Nanobody variants against avidin/streptavidin from Shewanella denitrificans

The target is avidin/streptavidin from Shewanella denitrificans: MAMAQELTAMSAWVNQDGSTLYINSINAQGELTGSYINRAAGFACQNSPYPVNGWVFGTAISFSTKWLNSVESCNSITSWSGFYINTGGQGKISTLWQLVVNGSSSPSQILKGQDVFSQTSA

The starting nanobody, numbered sequentially like the target, is: QVQLVETGGGLVQAGGSLRLSCVASGGTRGNWLRGWFRQAPGKERDFVAGIDFIIGSTYYQDSVKGRFTISRDNAKNTVYLQMNSLKPEDTAVYYCKAILVDRDDWGKPEFVWGRGTLVTVSS

The predicted pose of the binder on its target:
Amino acid sequence: MAMAQELTAMSAWVNQDGSTLYINSINAQGELTGSYINRAAGFACQNSPYPVNGWVFGTAISFSTKWLNSVESCNSITSWSGFYINTGGQGKISTLWQLVVNGSSSPSQILKGQDVFSQTSA
Amino acid sequence: QVQLVETGGGLVQAGGSLRLSCVASGGTRGNWLRGWFRQAPGKERDFVAGIDFIIGSTYYQDSVKGRFTISRDNAKNTVYLQMNSLKPEDTAVYYCKAILVDRDDWGKPEFVWGRGTLVTVSS
């Protein structure tokens, strides 16, 4: 099934908070690289790009960022796991995410939530 | 408002080299991503290489790694694709694509395509 072909290089995906995943490339092994720009209220590291690495396998997708760039450090990592679907010509990536702050010592300290991304067409 | 113009295409023998240029002009938005796609006869347009102006990373399709190099000249607002060890399979129209942003509004990117430049690699 050619489901991963709709997850294309140099594409942009905006979630419910206005945060954007930019997919720079997906290689033949399913390795994903890109950038993430956070606009979610209540989390710092806003409005600048953070590196993303992850994987695509069919409709399954995962990606992570370390919240460190030349602008700001939020001393944490977020990982997203989810799936891609296309409904009526609109591509969506539905995810669950987890955020872990450096120095956490209990699973109860892991933050979690959901993000749904919609493809932004050029 | 931004326009991308590709140059440097042409006819070359297998094993040869070409350098493509993509010059951006107009508009007020800044560069974020610039890259090359290619479309061979009867095929879909495929990603070739890209460069991220903010992070500085470069990306390559597996089939061109080691043979193609993407680079930039910020003063000329130009991105290059150096294509070495060319094969007949590299024959295609090569298109430049840009993603542009206002640094105050990263959530509203502008996508731009160039007109394309033909590369023909003969055996």
């Amino acid at each position: 099934m050619a489901m991963a072909q709709e997850l294309t290089a140099m594409s942009a995906w905006v979630n419910q908070d206005g945060s954007t995943l930019y997919i720079n490339s997906i290689n033949a092994q399913g390795e994903l690289t890109g950038s993430y720009i956070n606009r979610a209220a209540g989390f710092a590291c806003q409005n600048s790009p953070y590196p993303v690495n992850g994987w695509v396998f069919g409709t399954a997708i995962s990606f992570s960022t370390k919240w460190l760039n030349s602008v700001e450090s939020c001393n944490s990592i977020t990982s997203w796991s989810g799936f891609y679907i296309n409904t009526g010509g609109q591509g969506k990536i539905s995810t669950l995410w987890q955020l872990v702050v450096n120095g956490s010592s209990s699973p109860s300290q892991i933050l979690k939530g959901q993000d749904v991304f919609s493809q932004t067409s050029a | 408002q931004v326009q991308l113009v590709e140059t440097g295409g042409g006819l070359v023998q297998a094993g040869g080299s070409l350098r493509l240029s993509c010059v951006a002009s107009g508009g007020t938005r800044g560069n974020w991503l610039r890259g090359w796609f290619r479309q061979a006869p009867g095929k879909e347009r495929d990603f070739v290489a890209g460069i991220d102006f903010i992070i500085g990373s470069t990306y390559y399709q597996d089939s061109v790694k080691g043979r193609f190099t993407i680079s930039r000249d910020n003063a000329k607002n130009t991105v290059y694709l150096q294509m070495n060890s060319l094969k007949p399979e590299d024959t295609a129209v090569y298109y430049c694509k840009a993603i542009l942003v206002d640094r105050d509004d990263w959530g509203k990117p502008e996508f731009v395509w160039g007109r394309g430049t033909l590369v023909t690699v003969s055996s």

All structures and binding outcomes here are computational estimates, and none has been measured.

How does L33F+F111M compare with the starting nanobody, the first reference?

Prediction: It scores below the reference. In the starting binder, L33 in CDR1 rests against target N24, and F111 in CDR3 against target A12 and S121. The variant adds a ring at the first site and trades one for a flexible chain at the second. It has no reliable modelled pose, so the cause is unclear.

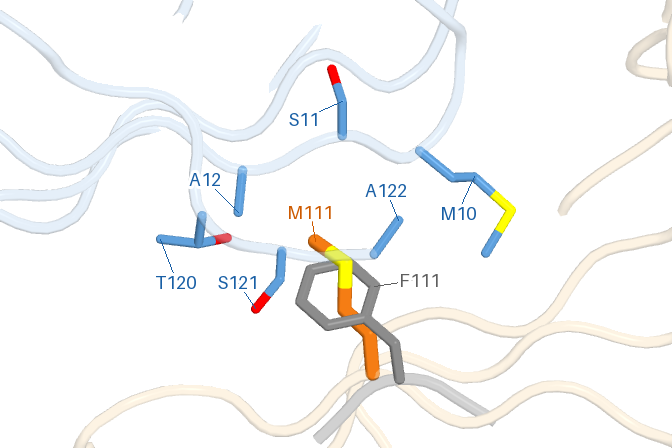
F111M is shown near target A12 and S121, with the old side chain gray, the new one orange and target residues blue. Each close-up shows one of several predicted models, with close polar atoms joined by dashes; the text follows the consensus of the predictions, so the two can differ.

What does G35R+W106F+F111Y do?

Prediction: The effect is negative. Binder W106 lies against target I37, N47 and P49, and hydrogen-bonds to the N47 backbone. Phenylalanine is smaller and lacks the ring NH, while arginine puts a long, charged chain where binder G35 only grazes target M10. Either could matter, as could the added hydroxyl at 111, but the variant cannot be placed with confidence.

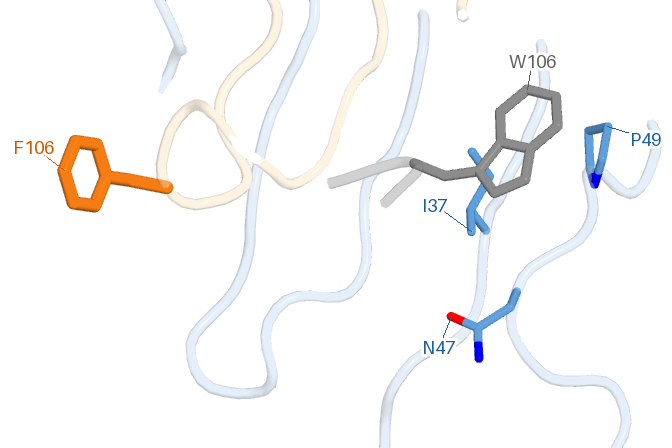
W106F is laid onto the earlier pose beside target I37, N47 and P49.

How does W32F+L33D+F111W fare?

Prediction: It scores far below the reference. Binder W32 in CDR1 covers target Y22, I37 and P49. The swaps shrink that ring, charge its nonpolar neighbor and enlarge the ring beside target A12 and S121. Burying an aspartate may be costly, though no dependable pose is available to check this.

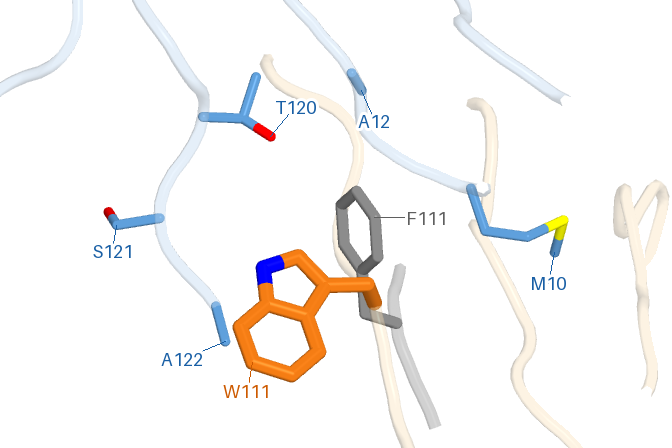
F111W is shown with target M10, A12 and T120 to A122.

What happens with W32Y+G107S+K108S?

Prediction: The variant is computed to be strongly favorable and becomes the reference, with all three swaps carried forward. Binder Y32 keeps the contact with target Y22, gives up I37 and P49, and hydrogen-bonds to N24 and S35. In CDR3, G107 only brushed target T20 and R39, whereas serine hydrogen-bonds to T20 and the G18 backbone. Position 108 makes no lasting contact before or after. Binder L33 also gains target M10, while W106 stops resting on N47. The new hydroxyls plausibly suit these polar partners, but no swap is tested alone.

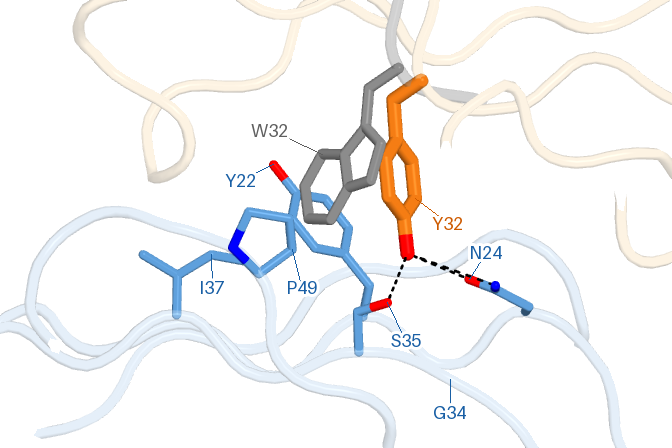
W32Y is shown among target Y22, N24, S35, I37 and P49.

What is the effect of L33R+R34I?

Prediction: It is strongly negative. Binder L33 now touches target M10 and N24, while R34 hardly reaches M10. Shifting the positive charge to position 33 may spoil a nonpolar contact with the methionine, although the model settles on no clear pose.

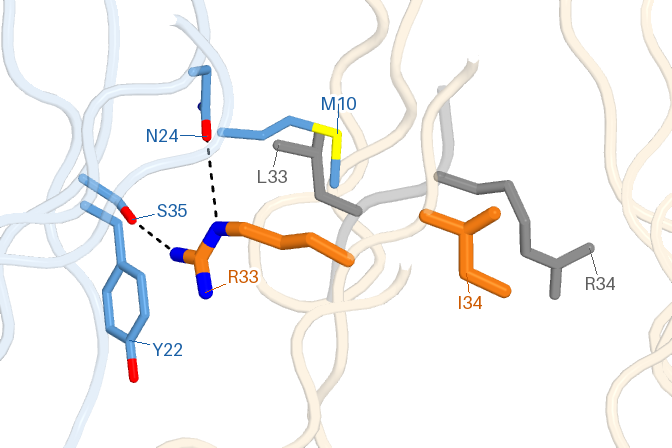
L33R+R34I is shown near target M10, Y22, N24 and S35.

Where does Y32V+K97L+F111Y land?

Prediction: It lands far below the reference. Valine cannot make the hydrogen bonds from binder Y32 to target N24 and S35, and leucine cannot make the one from K97 in CDR3 to the target M10 backbone. Tyrosine also enlarges the ring beside target S121 and A122. The lost polar groups are a reasonable suspect, but the pose is uncertain.

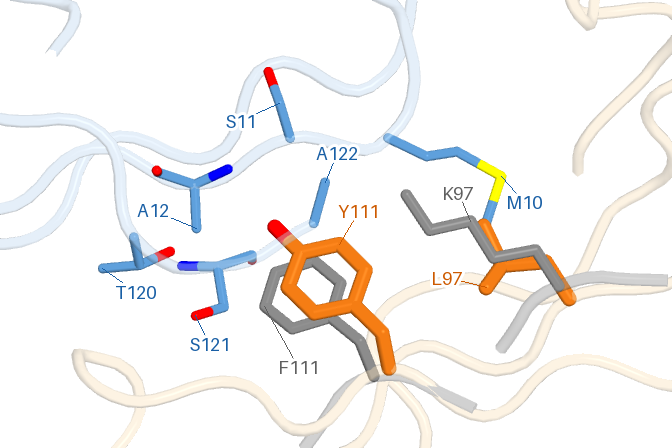
F111Y+K97L is laid onto the earlier pose beside target M10 to A12 and T120 to A122.

How does G35H+P109D compare?

Prediction: It is computed to be strongly unfavorable. Binder P109 in CDR3 sits against target Y22. Aspartate replaces its rigid, nonpolar ring with a charge, and histidine adds bulk near target M10. Both could disturb the fit, but no trustworthy pose emerges.

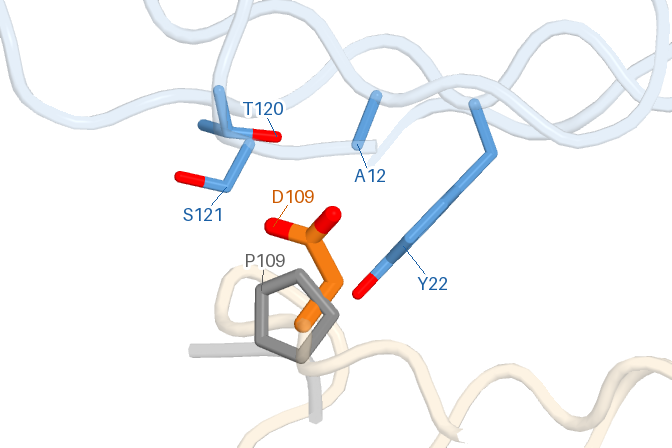
P109D is laid onto the earlier pose near target A12, Y22, T120 and S121.

What comes of G35I+K97I?

Prediction: The variant scores below the reference. It also docks differently. Both binder positions previously lay by target M10, but I35 now meets target S48 and I97 only skims target V71. Losing the lysine's backbone hydrogen bond, or crowding the space at 35, may displace the binder.

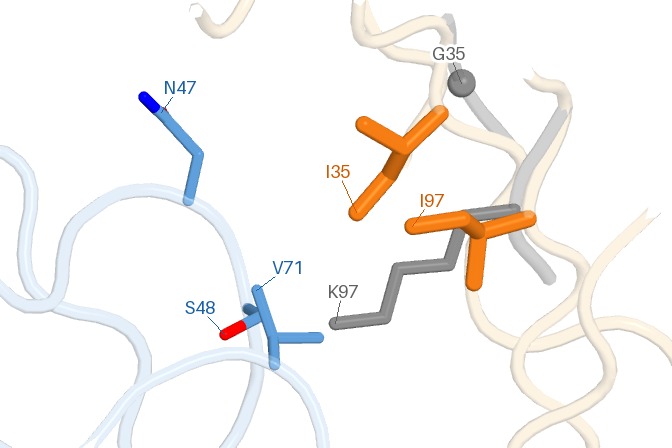
K97I+G35I is shown with target N47, S48 and V71, the old binder laid onto the variant's pose.

What does Y32L+S107E do?

Prediction: The effect is large and negative. Binder L32 still touches target Y22 but loses N24 and S35. E107 gives up the serine's hydrogen bonds to target G18 and T20, and scarcely reaches R39 despite their opposite charges. The salt bridge from binder D105 to R39 also disappears, as does the hydrogen bond from binder D62 to target Q29. Extra packing by binder F47, I55 and I99 apparently cannot make up for these polar losses.

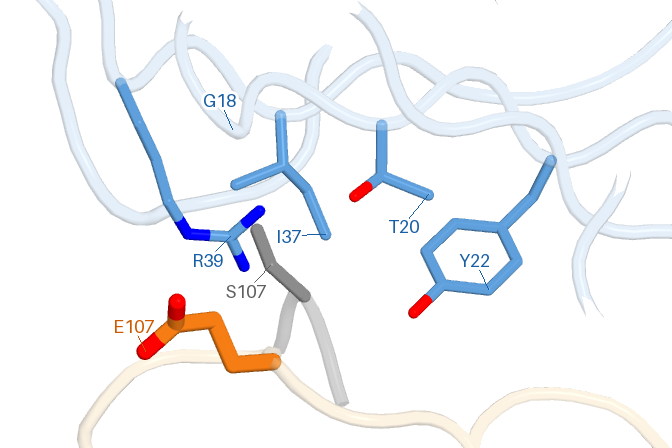
S107E is shown with target G18, T20, Y22, I37 and R39.

How does Y32S+K97L+V101M fare?

Prediction: It scores far below the reference. Serine retains a hydroxyl at binder position 32 but is probably too short to span target Y22, N24 and S35. K97L again removes the group that bonds to the target M10 backbone, and V101M lengthens a CDR3 side chain that just grazes target Y22. With no firm pose, their contributions remain unresolved.

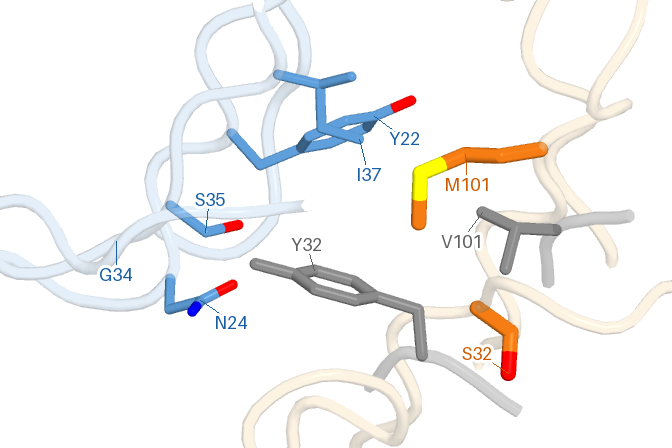
Y32S+V101M is shown near target Y22, N24, S35 and I37.

What happens with L33I+P109V?

Prediction: It is computed to be highly unfavorable. Both binder sites stay nonpolar, but isoleucine branches closer to the backbone beside target M10 and N24, and valine removes proline's constraint beside target Y22. Shape may matter as much as hydrophobicity here, though the variant has no convincing pose.

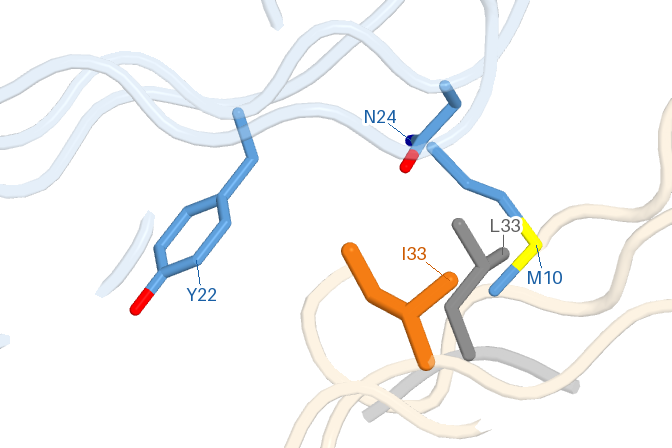
L33I is shown beside target M10, Y22 and N24.

Where does Y32M+Y59H+S107L land?

Prediction: It falls far below the reference. Binder M32 keeps target Y22 but loses the hydrogen bonds to N24 and S35, which binder D52 picks up. In CDR2, H59 hydrogen-bonds to target S25, where tyrosine bonded to N24. L107 trades the serine's hydrogen bonds for packing against target I37 and R39, and the binder's D105 salt bridge and D62 contacts vanish. The rearranged polar network seems a poor substitute.

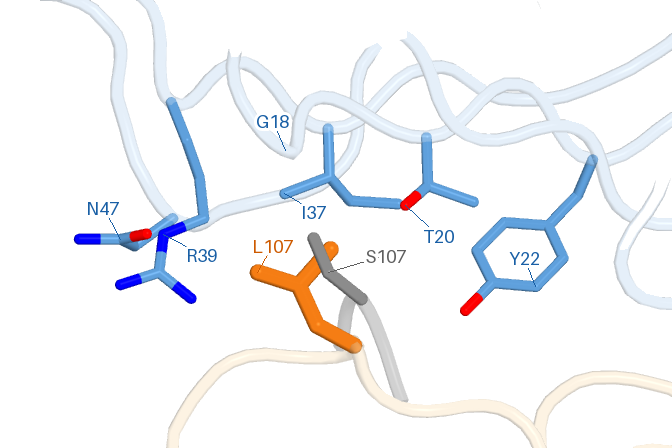
S107L is shown among target G18, T20, I37, R39 and N47.

What is the effect of Y32K+L33I+P109V?

Prediction: It is strongly negative. Lysine replaces the binder ring lying against target Y22 with a flexible, charged chain, and no reliable pose results. L33I+P109V already scores far below the reference, so this says little about lysine except that it does not rescue the pair.

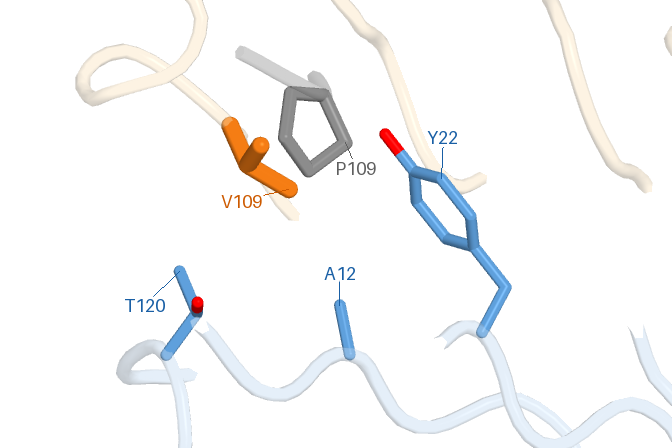
P109V is shown beside target A12, Y22 and T120.

How does D52N+F111V compare?

Prediction: It scores above the reference and replaces it, so both swaps are kept. In CDR2, D52 hardly touched target N24, whereas the neutral N52 hydrogen-bonds to it. V111 keeps target S121 and A122 and adds T120, while binder I99 gains target S11, A12 and Y22. In exchange, binder Y59 loses its hydrogen bond to N24 and its contact with target T33, and Y32 no longer packs against N24. The smaller valine may let CDR3 settle closer, but the credit belongs to the pair.

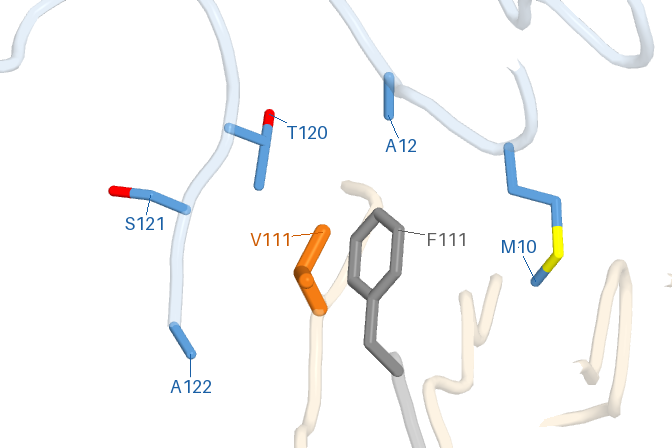
F111V is shown with target M10, A12 and T120 to A122.

What comes of G35F+Y59T+I99V?

Prediction: It is computed to be strongly unfavorable. Threonine removes the binder ring resting on target N24 and S25, valine shortens the side chain touching target M10 to A12 and Y22, and phenylalanine adds bulk at 35. Gaps and crowding are both possible, but the pose is too uncertain to tell.

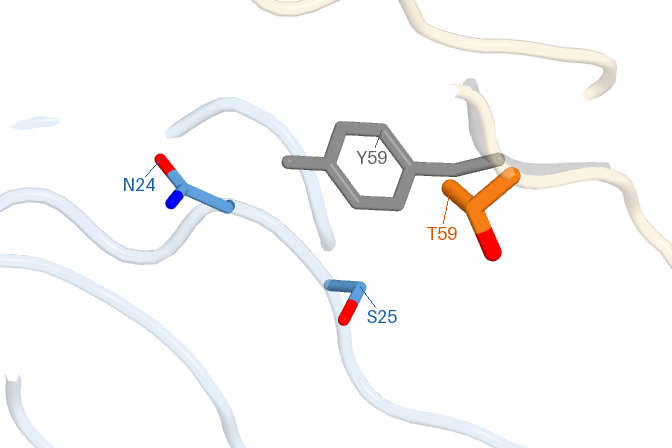
Y59T is laid onto the earlier pose beside target N24 and S25.

What does G35N+Y59F+D105E do?

Prediction: The effect is large and negative. Binder Y59 loses a hydroxyl that no longer bonds to target N24, and glutamate keeps the charge facing target R39 but lengthens its reach. These mild changes leave suspicion on position 35, where every replacement so far has been part of a lower-scoring variant. No credible pose is available to confirm it.

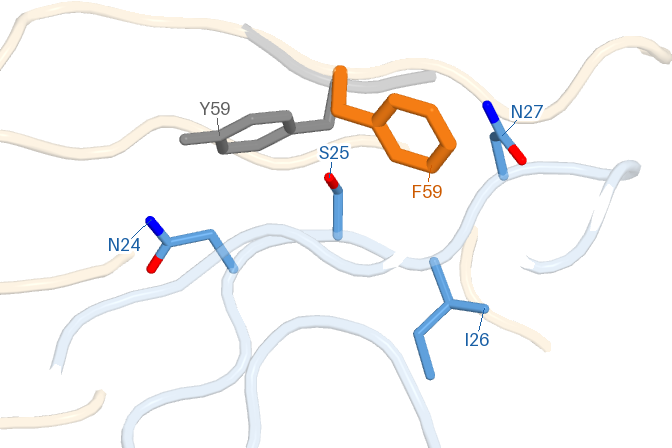
Y59F is laid onto the earlier pose beside target N24 to N27.

How does L33I+I99V+P109G fare?

Prediction: It scores far below the reference. Binder P109 now nestles among target A12, V14, T20, Y22 and T120. Glycine removes that ring and loosens the loop, while the other swaps reshape side chains touching target M10. Lost packing is plausible, though the variant's placement is unresolved.

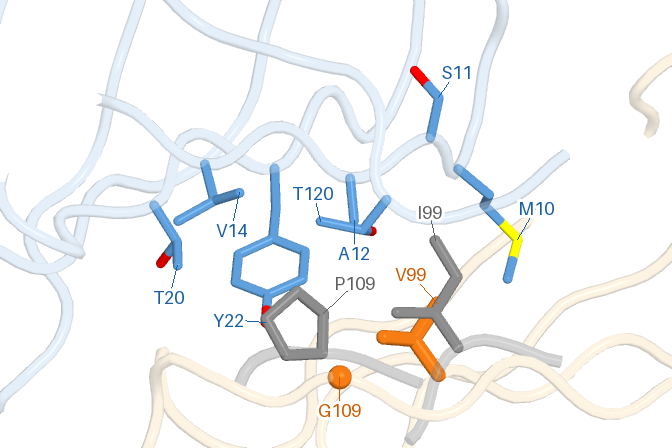
P109G+I99V is shown among target M10 to A12, V14, T20, Y22 and T120.

Which design is best overall?

It carries W32Y+D52N+G107S+K108S+F111V, scores far above the start and has a confidently predicted interface: QVQLVETGGGLVQAGGSLRLSCVASGGTRGNYLRGWFRQAPGKERDFVAGINFIIGSTYYQDSVKGRFTISRDNAKNTVYLQMNSLKPEDTAVYYCKAILVDRDDWSSPEVVWGRGTLVTVSS

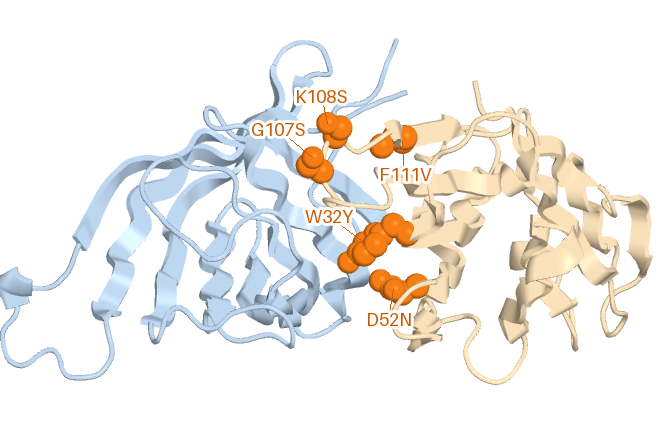
The final complex shows the target in pale blue, the binder in pale orange and the changed side chains as orange spheres.

What does this target want from a binder?

The predictions favor close nonpolar packing around target M10, A12 and Y22, supplied by binder L33, I99, V101, P109 and framework F37 and F47. Binder W106 covers target I37 and P49, Y59 rests on N24 and S25, and a compact V111 fits against T120 to A122.

They also favor well-placed polar groups. Binder Y32 offers a ring to target Y22 and hydrogen bonds to N24 and S35, N52 bonds to N24, and K97 bonds to the M10 backbone. Target R39 takes a salt bridge from binder D105 and, in the final model, a hydrogen bond from the small S107.

They disfavor adding a side chain at binder position 35, replacing L33 or P109, putting nonpolar residues at 97, swapping out Y32 and lengthening S107. Since every variant combines swaps and many lack a reliable pose, these preferences are inferences from combinations.